User: The target is a sensory transduction regulator from Anaerotignum, possibly just one domain of it: MTIRDSFLAFADKNHLPVKEKQENGTSIFSFQISGEKGKYGAYAMCLEDERMLTFFVDCNIRVEESQRKIINTYLMELNYQLKMGTFQLDPTTGDITVRACQYIFGNEAEQKFLVERVVLLCGLIADHYCHDIIKHLPE

The starting binder is this nanobody, numbered sequentially along its chain: QVQLVESGGGLVQPGGSLRLSCAASRSLFDFLLMGWYRQAPGKERESVASHLFVADPKYADSVKGRFTISRDNAKNTVYLQMNSLKPEDTAVYYCTTSDGLGRPDSWGQGTQVTVSS

Here is the predicted structure of the unmutated complex.
Amino acid sequence: MTIRDSFLAFADKNHLPVKEKQENGTSIFSFQISGEKGKYGAYAMCLEDERMLTFFVDCNIRVEESQRKIINTYLMELNYQLKMGTFQLDPTTGDITVRACQYIFGNEAEQKFLVERVVLLCGLIADHYCHDIIKHLPE
Amino acid sequence: QVQLVESGGGLVQPGGSLRLSCAASRSLFDFLLMGWYRQAPGKERESVASHLFVADPKYADSVKGRFTISRDNAKNTVYLQMNSLKPEDTAVYYCTTSDGLGRPDSWGQGTQVTVSS
């Protein structure tokens, strides 16, 4: 079963409207995650040759250049508390995202479980910490 | 669907301790986020303690250092240890779970905690 098929099964089970595009043979899905504290854009990259799902959640936080060094230090502290997933700051735009990668293996049920787990955990990580990140910004 | 049953609430004097328990009808490994919320009279419900499966537990500022969330996977039970209780901790406490879409999927019935002389 392809990672693409496993992701579509997850999306269908949860009634998630997703948009698909292809880049160089890689399926990329975009959709919105609704959290308790906010709504987040998300992107799933189905790396079939690597047997990996790479997943990103946009925290809807853009850090001004003068504050990026301070926030990077704070993000490293948050990352130290995580068992999976990583906060990242784009050094060009200042956008904060959560990224996770997961190998997708096993039988069909196991592959669907792995896709679901990484997607839901990344969304929860973003929603769980976004207000803490905002509070750490001046003003 | 999961059933959550809270216990351990009651009346306690300031400075006292209580341990709340939340028994789940399914394996705790099925849940990505488990937590405790409280609602005091006339106030909005607030998160008190939460444990995202892949992170350290997180606490409201008002309870840090006094409250501890924990779990016993063999018993499918989540706990809230509440120490150094204050009158401001008086509320109905709810156990919650979430499967990862950022919404609590299940709530317990709530247990009353009253801190007064």

How does it sit on the target?

Reply: The predictions give it no reliable placement. All structures and binding effects here are computed, not measured. Each variant is compared with the parent sequence, the best design so far. Mutations are always in the nanobody, and the residues they touch are the target's.

User: Take leucine 33 to glutamate in CDR1 with leucine 52 to aspartate in CDR2, neither leucine having defined contacts. Does this variant hold the target more tightly?

Reply: Seemingly not; its predicted grip loosens, and it still has no settled position. No contacts are available to explain why. The parent sequence stays.

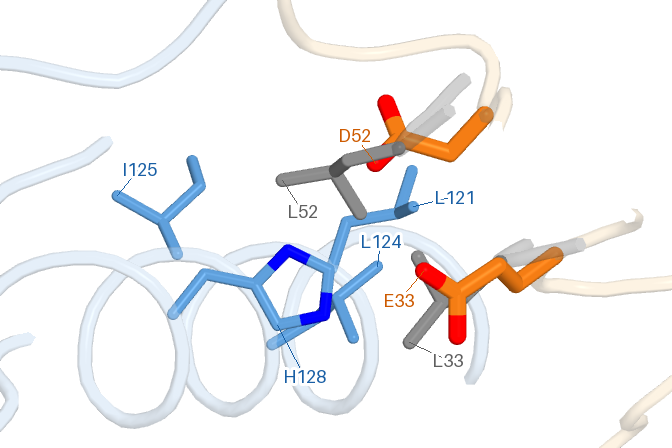
Leucine 52 to aspartate and leucine 33 to glutamate near target Leu121, Leu124, Ile125 and His128, with old side chains gray, new ones orange and target residues blue. Here and below, any dashes link polar atoms that lie close in one sampled model; some don't hold up in repeat predictions, and the text doesn't count them.

User: Leu101 in CDR3 also lacks defined contacts. How does leucine 101 to tryptophan change affinity?

Reply: It raises predicted affinity greatly, and a clear pose emerges. Trp101 nestles among target Phe10, Phe31, Ile33, Val119, Leu120, Gly123 and Leu124, and hydrogen-bonds to the Leu120 backbone. The large ring probably fills a hydrophobic pocket, while its NH supplies a bond leucine cannot. The mutation joins the parent sequence.

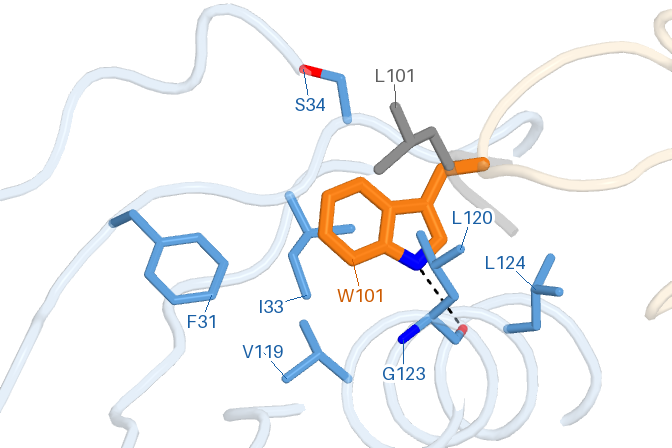
Leucine 101 to tryptophan with target Phe31, Ile33, Ser34, Val119, Leu120, Gly123 and Leu124.

User: Leu33 now grazes target His128. Does leucine 33 to tyrosine impair binding?

Reply: Yes, predicted binding is impaired, so Leu33 stays. Tyrosine also only grazes His128. Binder Phe53 gains a backbone hydrogen bond to Lys83, but Trp101 loses Phe31, so the added bulk may disturb the pocket fit.

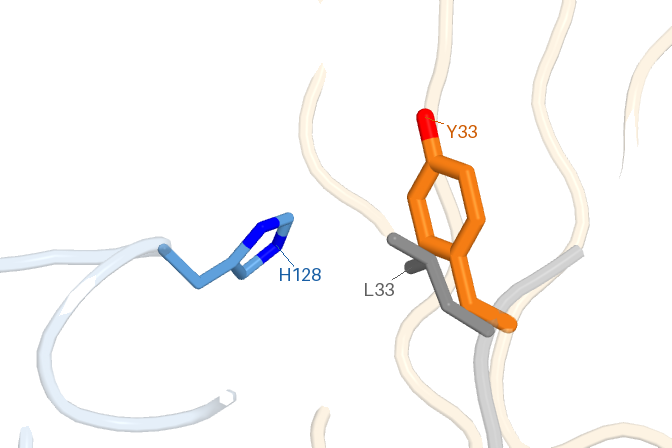
Leucine 33 to tyrosine beside target His128.

User: Ala55 in CDR2 rests against target Tyr129, and Trp101 occupies the pocket. Is alanine 55 to isoleucine with tryptophan 101 to lysine expected to keep, gain or lose binding?

Reply: It is expected to lose a great deal, along with any dependable pose. A charged lysine should suit that oily pocket poorly, though this variant cannot separate the mutations. Neither is kept.

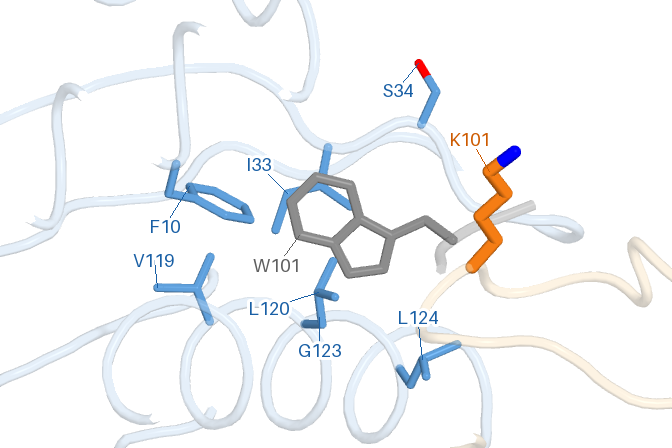
Tryptophan 101 to lysine, overlaid on the parent sequence's pose, with target Phe10, Ile33, Ser34, Val119, Leu120, Gly123 and Leu124.

User: Arg103 in CDR3 lies against target Glu36. Does arginine 103 to tryptophan tighten the hold?

Reply: Seemingly not; the predicted grip stays similar. Trp103 only skims Glu36, and the binder's framework Tyr37 loses its hydrogen bond to that glutamate, while Trp101 gains contact with Leu16. These shifts may cancel. Arg103 stays.

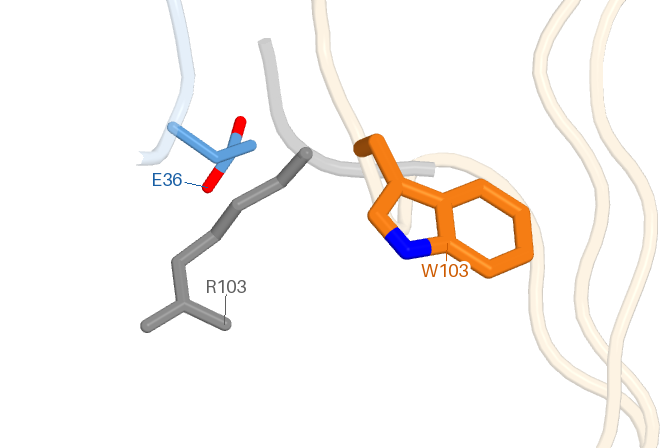
Arginine 103 to tryptophan beside target Glu36.

User: Phe29 in CDR1 makes a backbone hydrogen bond to target Arg117. What does phenylalanine 29 to aspartate do to affinity?

Reply: It raises predicted affinity and is carried forward. Asp29 only brushes Arg117. Binder Phe53 gains a backbone bond to Lys83, while Asp56 loses its backbone bond with Gln81 and Arg103 leaves Glu36. A negative charge near arginine could help, but the contacts offer no clear explanation.

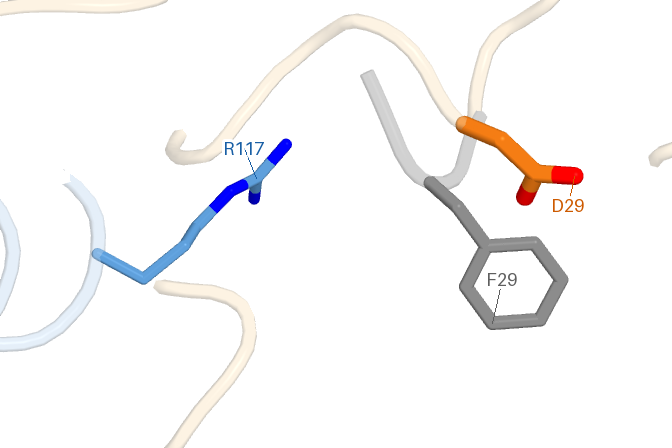
Phenylalanine 29 to aspartate beside target Arg117.

User: Does alanine 55 to isoleucine alone, at the contact with target Tyr129, impair binding?

Reply: Yes, severely in the predictions, and the nanobody no longer finds a consistent position. There is probably too little room for a bulky, branched side chain. This mutation could therefore account for the earlier loss even without Lys101. Ala55 stays.

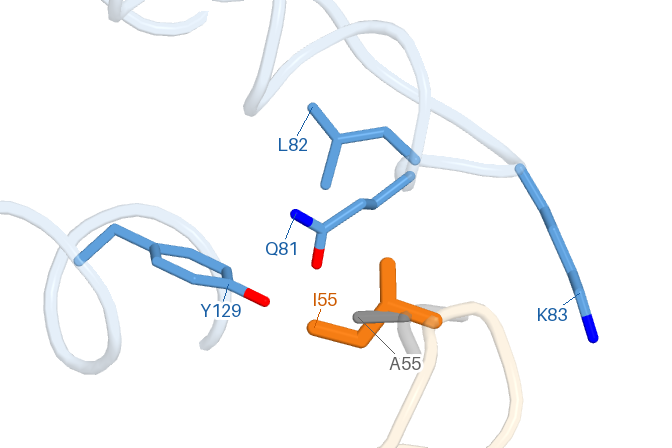
Alanine 55 to isoleucine with target Gln81, Leu82, Lys83 and Tyr129.

User: The binder's Phe53 and Gly102 hydrogen-bond through their backbones to target Lys83 and Ser34, respectively. Should phenylalanine 53 to valine with glycine 102 to asparagine keep, gain or lose binding?

Reply: It is predicted to gain binding and becomes the parent sequence. Both bonds disappear: Val53 lightly touches Lys83 and Leu121, and Asn102 has no persistent partner. Binder Asp56 regains its backbone bond with Gln81, so CDR2 may sit better, but neither mutation can be credited alone.

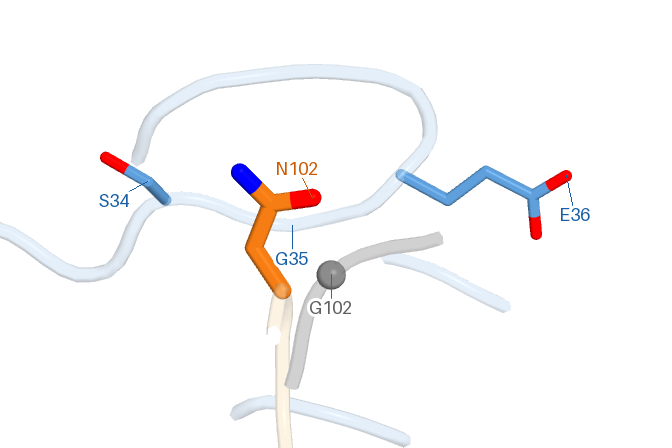
Glycine 102 to asparagine with target Ser34, Gly35 and Glu36.

User: Leu32 in CDR1 lies against target Arg117, Leu120, Leu121 and Leu124, while Gly100 in CDR3 skims Leu120 and Leu124. Does leucine 32 to isoleucine with glycine 100 to aspartate grip more tightly?

Reply: Seemingly not; the predicted grip loosens sharply, and neither is kept. Ile32 retains the leucines but loses Arg117, and Asp100 grazes Asn14 and Leu120. Binder Tyr37 loses its bond to Glu36, and Trp101 loses Phe10. Either altered branching or a charge beside the hydrophobic patch could be responsible.

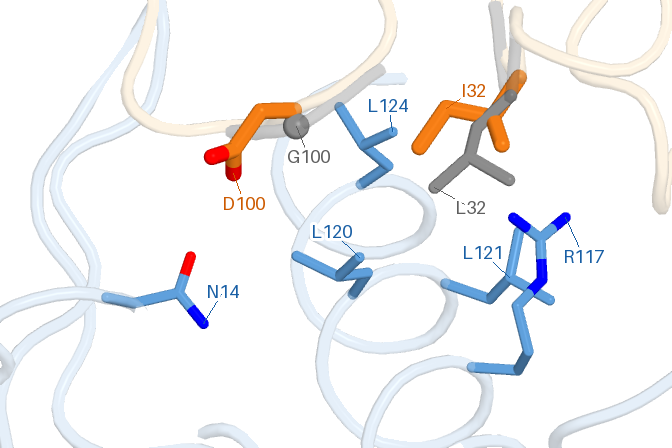
Leucine 32 to isoleucine and glycine 100 to aspartate with target Asn14, Arg117, Leu120, Leu121 and Leu124.

User: In CDR2, Ser50 brushes target His128, while Val54 bonds backbone to backbone with Lys83 and contacts Met84, Leu121 and Ile125. How does serine 50 to valine with valine 54 to leucine change affinity?

Reply: It lowers predicted affinity greatly, so the parent sequence stands. Val50 presses against His128. Leu54 keeps the backbone bond, Met84 and Leu121, but trades Ile125 for side-chain contact with Lys83. Leucine may fit this hollow less snugly, though Val50 could also contribute.

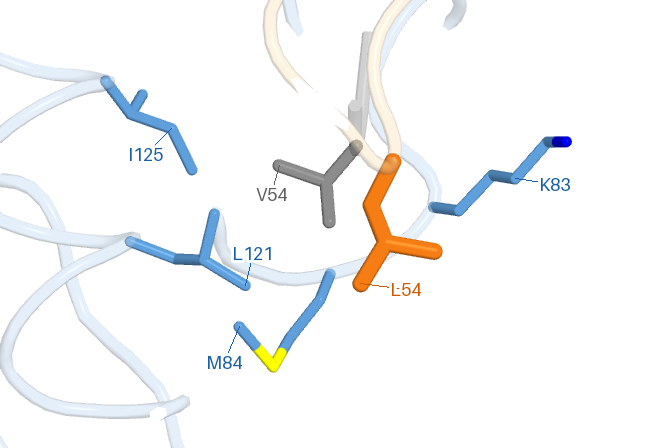
Valine 54 to leucine with target Lys83, Met84, Leu121 and Ile125.

User: Leu32 covers target Arg117 and the leucine patch, and Asp99 in CDR3 just reaches Leu120. Does leucine 32 to proline with aspartate 99 to threonine impair binding?

Reply: Yes, predicted binding suffers badly, and both are dropped. Pro32 keeps the leucines but loses Arg117, although binder Asp29 gains a backbone bond to that arginine. Thr99 remains marginal at Leu120. Proline may constrain CDR1 unfavorably, but its effect is not isolated.

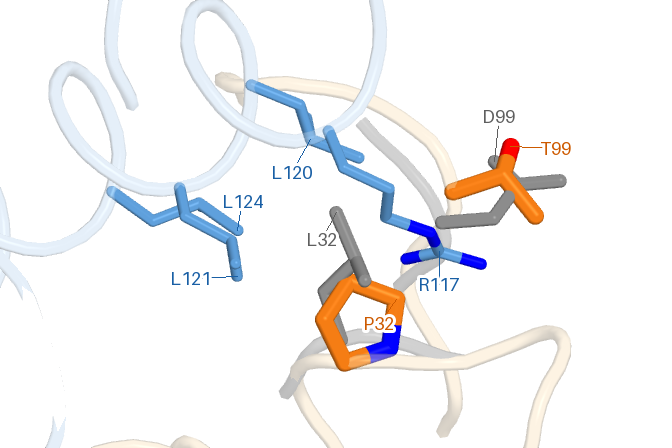
Leucine 32 to proline and aspartate 99 to threonine with target Arg117, Leu120, Leu121 and Leu124.

User: Ala55 meets target Tyr129, and Gly100 skims Leu120 and Leu124. What is expected of alanine 55 to serine with glycine 100 to serine?

Reply: It is expected to keep about the same binding, so the parent sequence is unchanged. Ser55 stays against Tyr129 and hydrogen-bonds to it, Ser100 makes the same light contacts as glycine, and binder Asp56 loses its Gln81 bond. Small side chains seem tolerated at both positions.

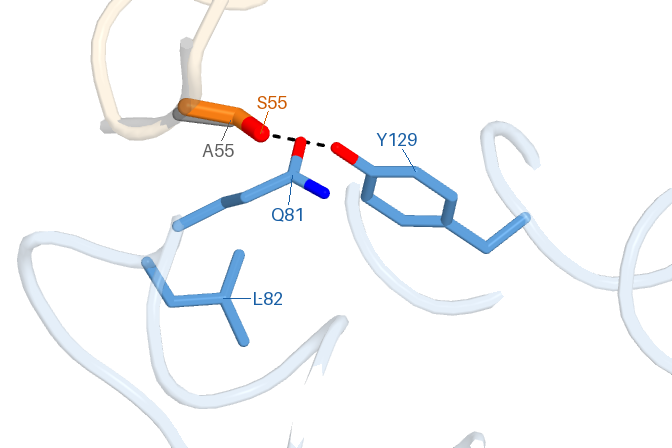
Alanine 55 to serine with target Gln81, Leu82 and Tyr129.

User: Lys58 in CDR2 forms a salt bridge with target Asp132, bonds to the His128 backbone and lies along His128 and Tyr129, though near positively charged Lys37. Does lysine 58 to leucine hold on more tightly?

Reply: Seemingly not; the predicted grip loosens, and Lys58 stays. Leucine retains contact with both rings but forms neither polar bond. Elsewhere, binder Asp61 gains a salt bridge with Lys135 and Val54 leans on Lys83, while Asp56 loses its Gln81 bond. Lysine's bonds apparently outweigh the nearby repulsion.

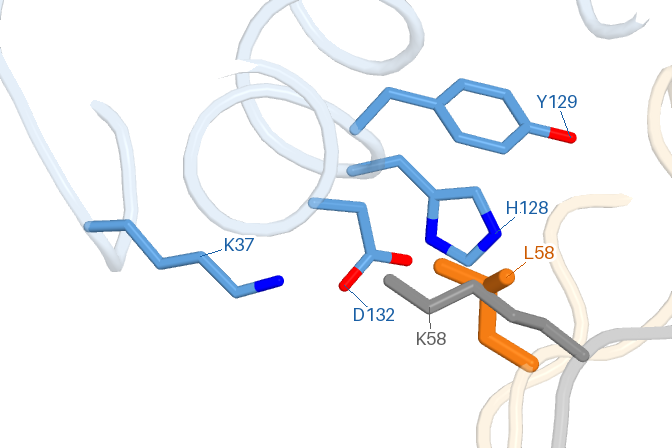
Lysine 58 to leucine with target Lys37, His128, Tyr129 and Asp132.

User: Leu52 rests on target Leu124, Ile125 and His128, and Val54 meets Lys83, Met84, Leu121 and Ile125. How does leucine 52 to aspartate with valine 54 to isoleucine affect affinity?

Reply: Predicted affinity falls steeply, and the pose becomes uncertain. Burying aspartate against hydrophobic residues is a plausible cause, though the larger Ile54 may also crowd its site. Neither is kept.

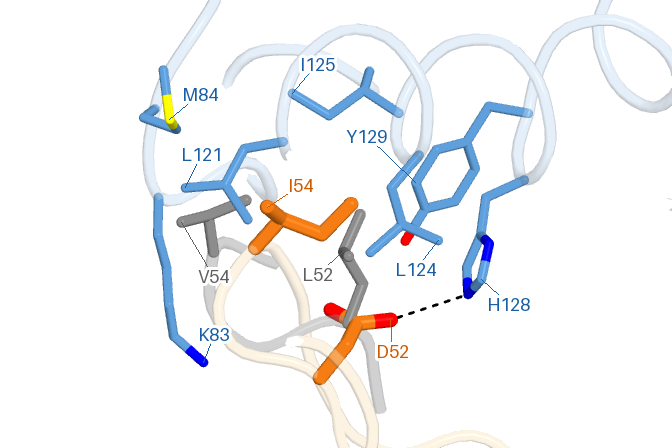
Valine 54 to isoleucine and leucine 52 to aspartate with target Lys83, Met84, Leu121, Leu124, Ile125, His128 and Tyr129.

User: In CDR3, Ser98 has no lasting target contact and Asp99 grazes Leu120. Does serine 98 to lysine with aspartate 99 to glutamate impair binding?

Reply: No, it improves predicted binding, and both enter the parent sequence. Lys98 forms a salt bridge with target Glu36 and lies against Leu124, while Glu99 still just grazes Leu120. Lysine's long chain and charged tip suit those partners, a plausible explanation, although it is not tested alone.

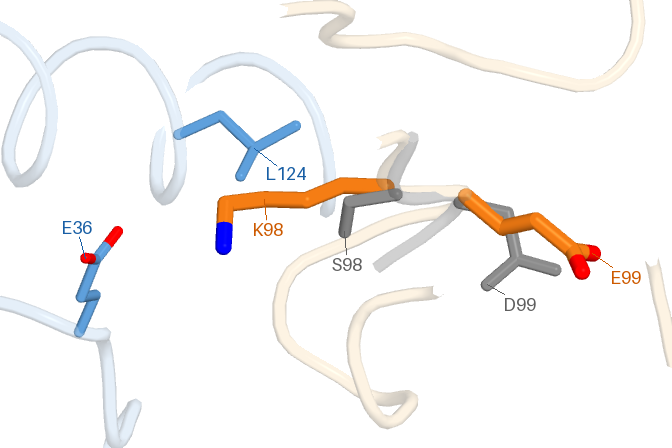
Serine 98 to lysine and aspartate 99 to glutamate with target Glu36 and Leu124.

User: Leu32 still contacts target Arg117, Leu120, Leu121 and Leu124. Would leucine 32 to arginine keep, gain or lose binding?

Reply: It is predicted to lose binding, so Leu32 stays. Arg32 keeps the leucines but loses Arg117, and binder Asn102 loses a contact it has acquired with Asn14. Charge repulsion may contribute, but isoleucine and proline also lose Arg117, suggesting that leucine's shape matters.

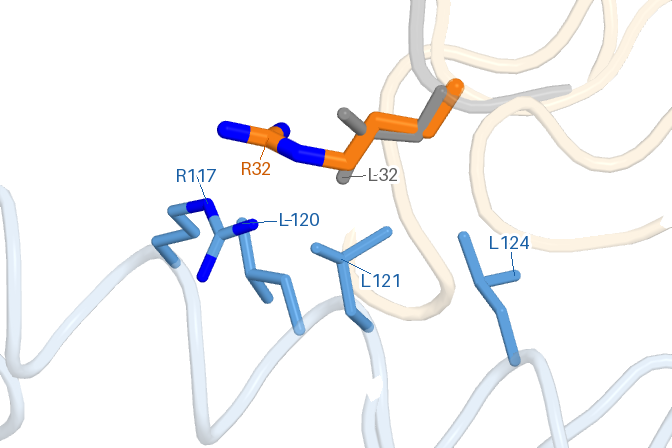
Leucine 32 to arginine with target Arg117, Leu120, Leu121 and Leu124.

User: Leu52 covers target Leu124, Ile125 and His128, while Val54 meets Lys83, Met84, Leu121 and Ile125. Does leucine 52 to methionine with valine 54 to aspartate strengthen the hold?

Reply: Seemingly not; the predicted grip is far looser, and neither is kept. Met52 adds Leu121 to leucine's contacts. Asp54 keeps the Lys83 backbone bond and forms a salt bridge with Arg117, but abandons Met84, Leu121 and Ile125. Neighboring contacts shift too, with binder Leu32 losing Leu121 and Trp101 losing Val119. The salt bridge probably cannot repay the lost hydrophobic contact, though methionine may share responsibility.

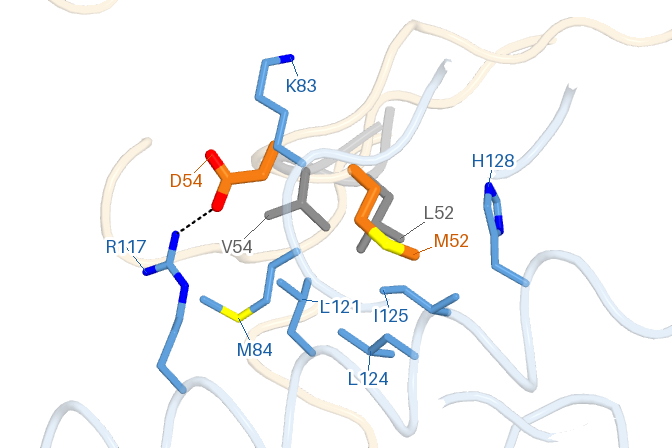
Valine 54 to aspartate and leucine 52 to methionine with target Lys83, Met84, Arg117, Leu121, Leu124, Ile125 and His128.

User: Which design is best overall?

Reply: The one carrying Asp29, Val53, Lys98, Glu99, Trp101 and Asn102, which has a confidently modelled interface and far better predicted binding than the start: QVQLVESGGGLVQPGGSLRLSCAASRSLDDFLLMGWYRQAPGKERESVASHLVVADPKYADSVKGRFTISRDNAKNTVYLQMNSLKPEDTAVYYCTTKEGWNRPDSWGQGTQVTVSS

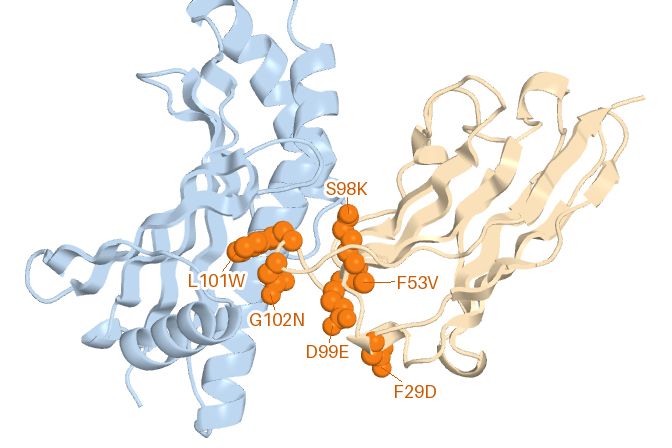
The final complex, with the target pale blue, the binder pale orange and side chains that differ from the start as orange spheres.

User: What does this target want from a binder?

Reply: The predictions favor hydrophobic coverage of the target helix carrying Leu120, Leu121, Leu124 and Ile125. Binder Trp101 is the clearest gain, filling the adjoining pocket and hydrogen-bonding to the Val119 and Leu120 backbones. Leucines at binder positions 32 and 52 and valine at 54 complete the patch, although the evidence for 52 and 54 comes from paired mutations.

Around that core, they favor matched polar partners: binder Lys58 with target Asp132, Lys98 and Tyr37 with Glu36, Asn102 with Asn14, and the backbones of Val54 and Asp56 with Lys83 and Gln81. Aspartate is preferred to phenylalanine at binder position 29, for unclear reasons.

They favor keeping binder position 55 small, and probably 100 too. They disfavor tyrosine at 33, removing the charge at 58, reshaping the side chains at 32 or 54, and putting charges into the hydrophobic core, even where a salt bridge can form.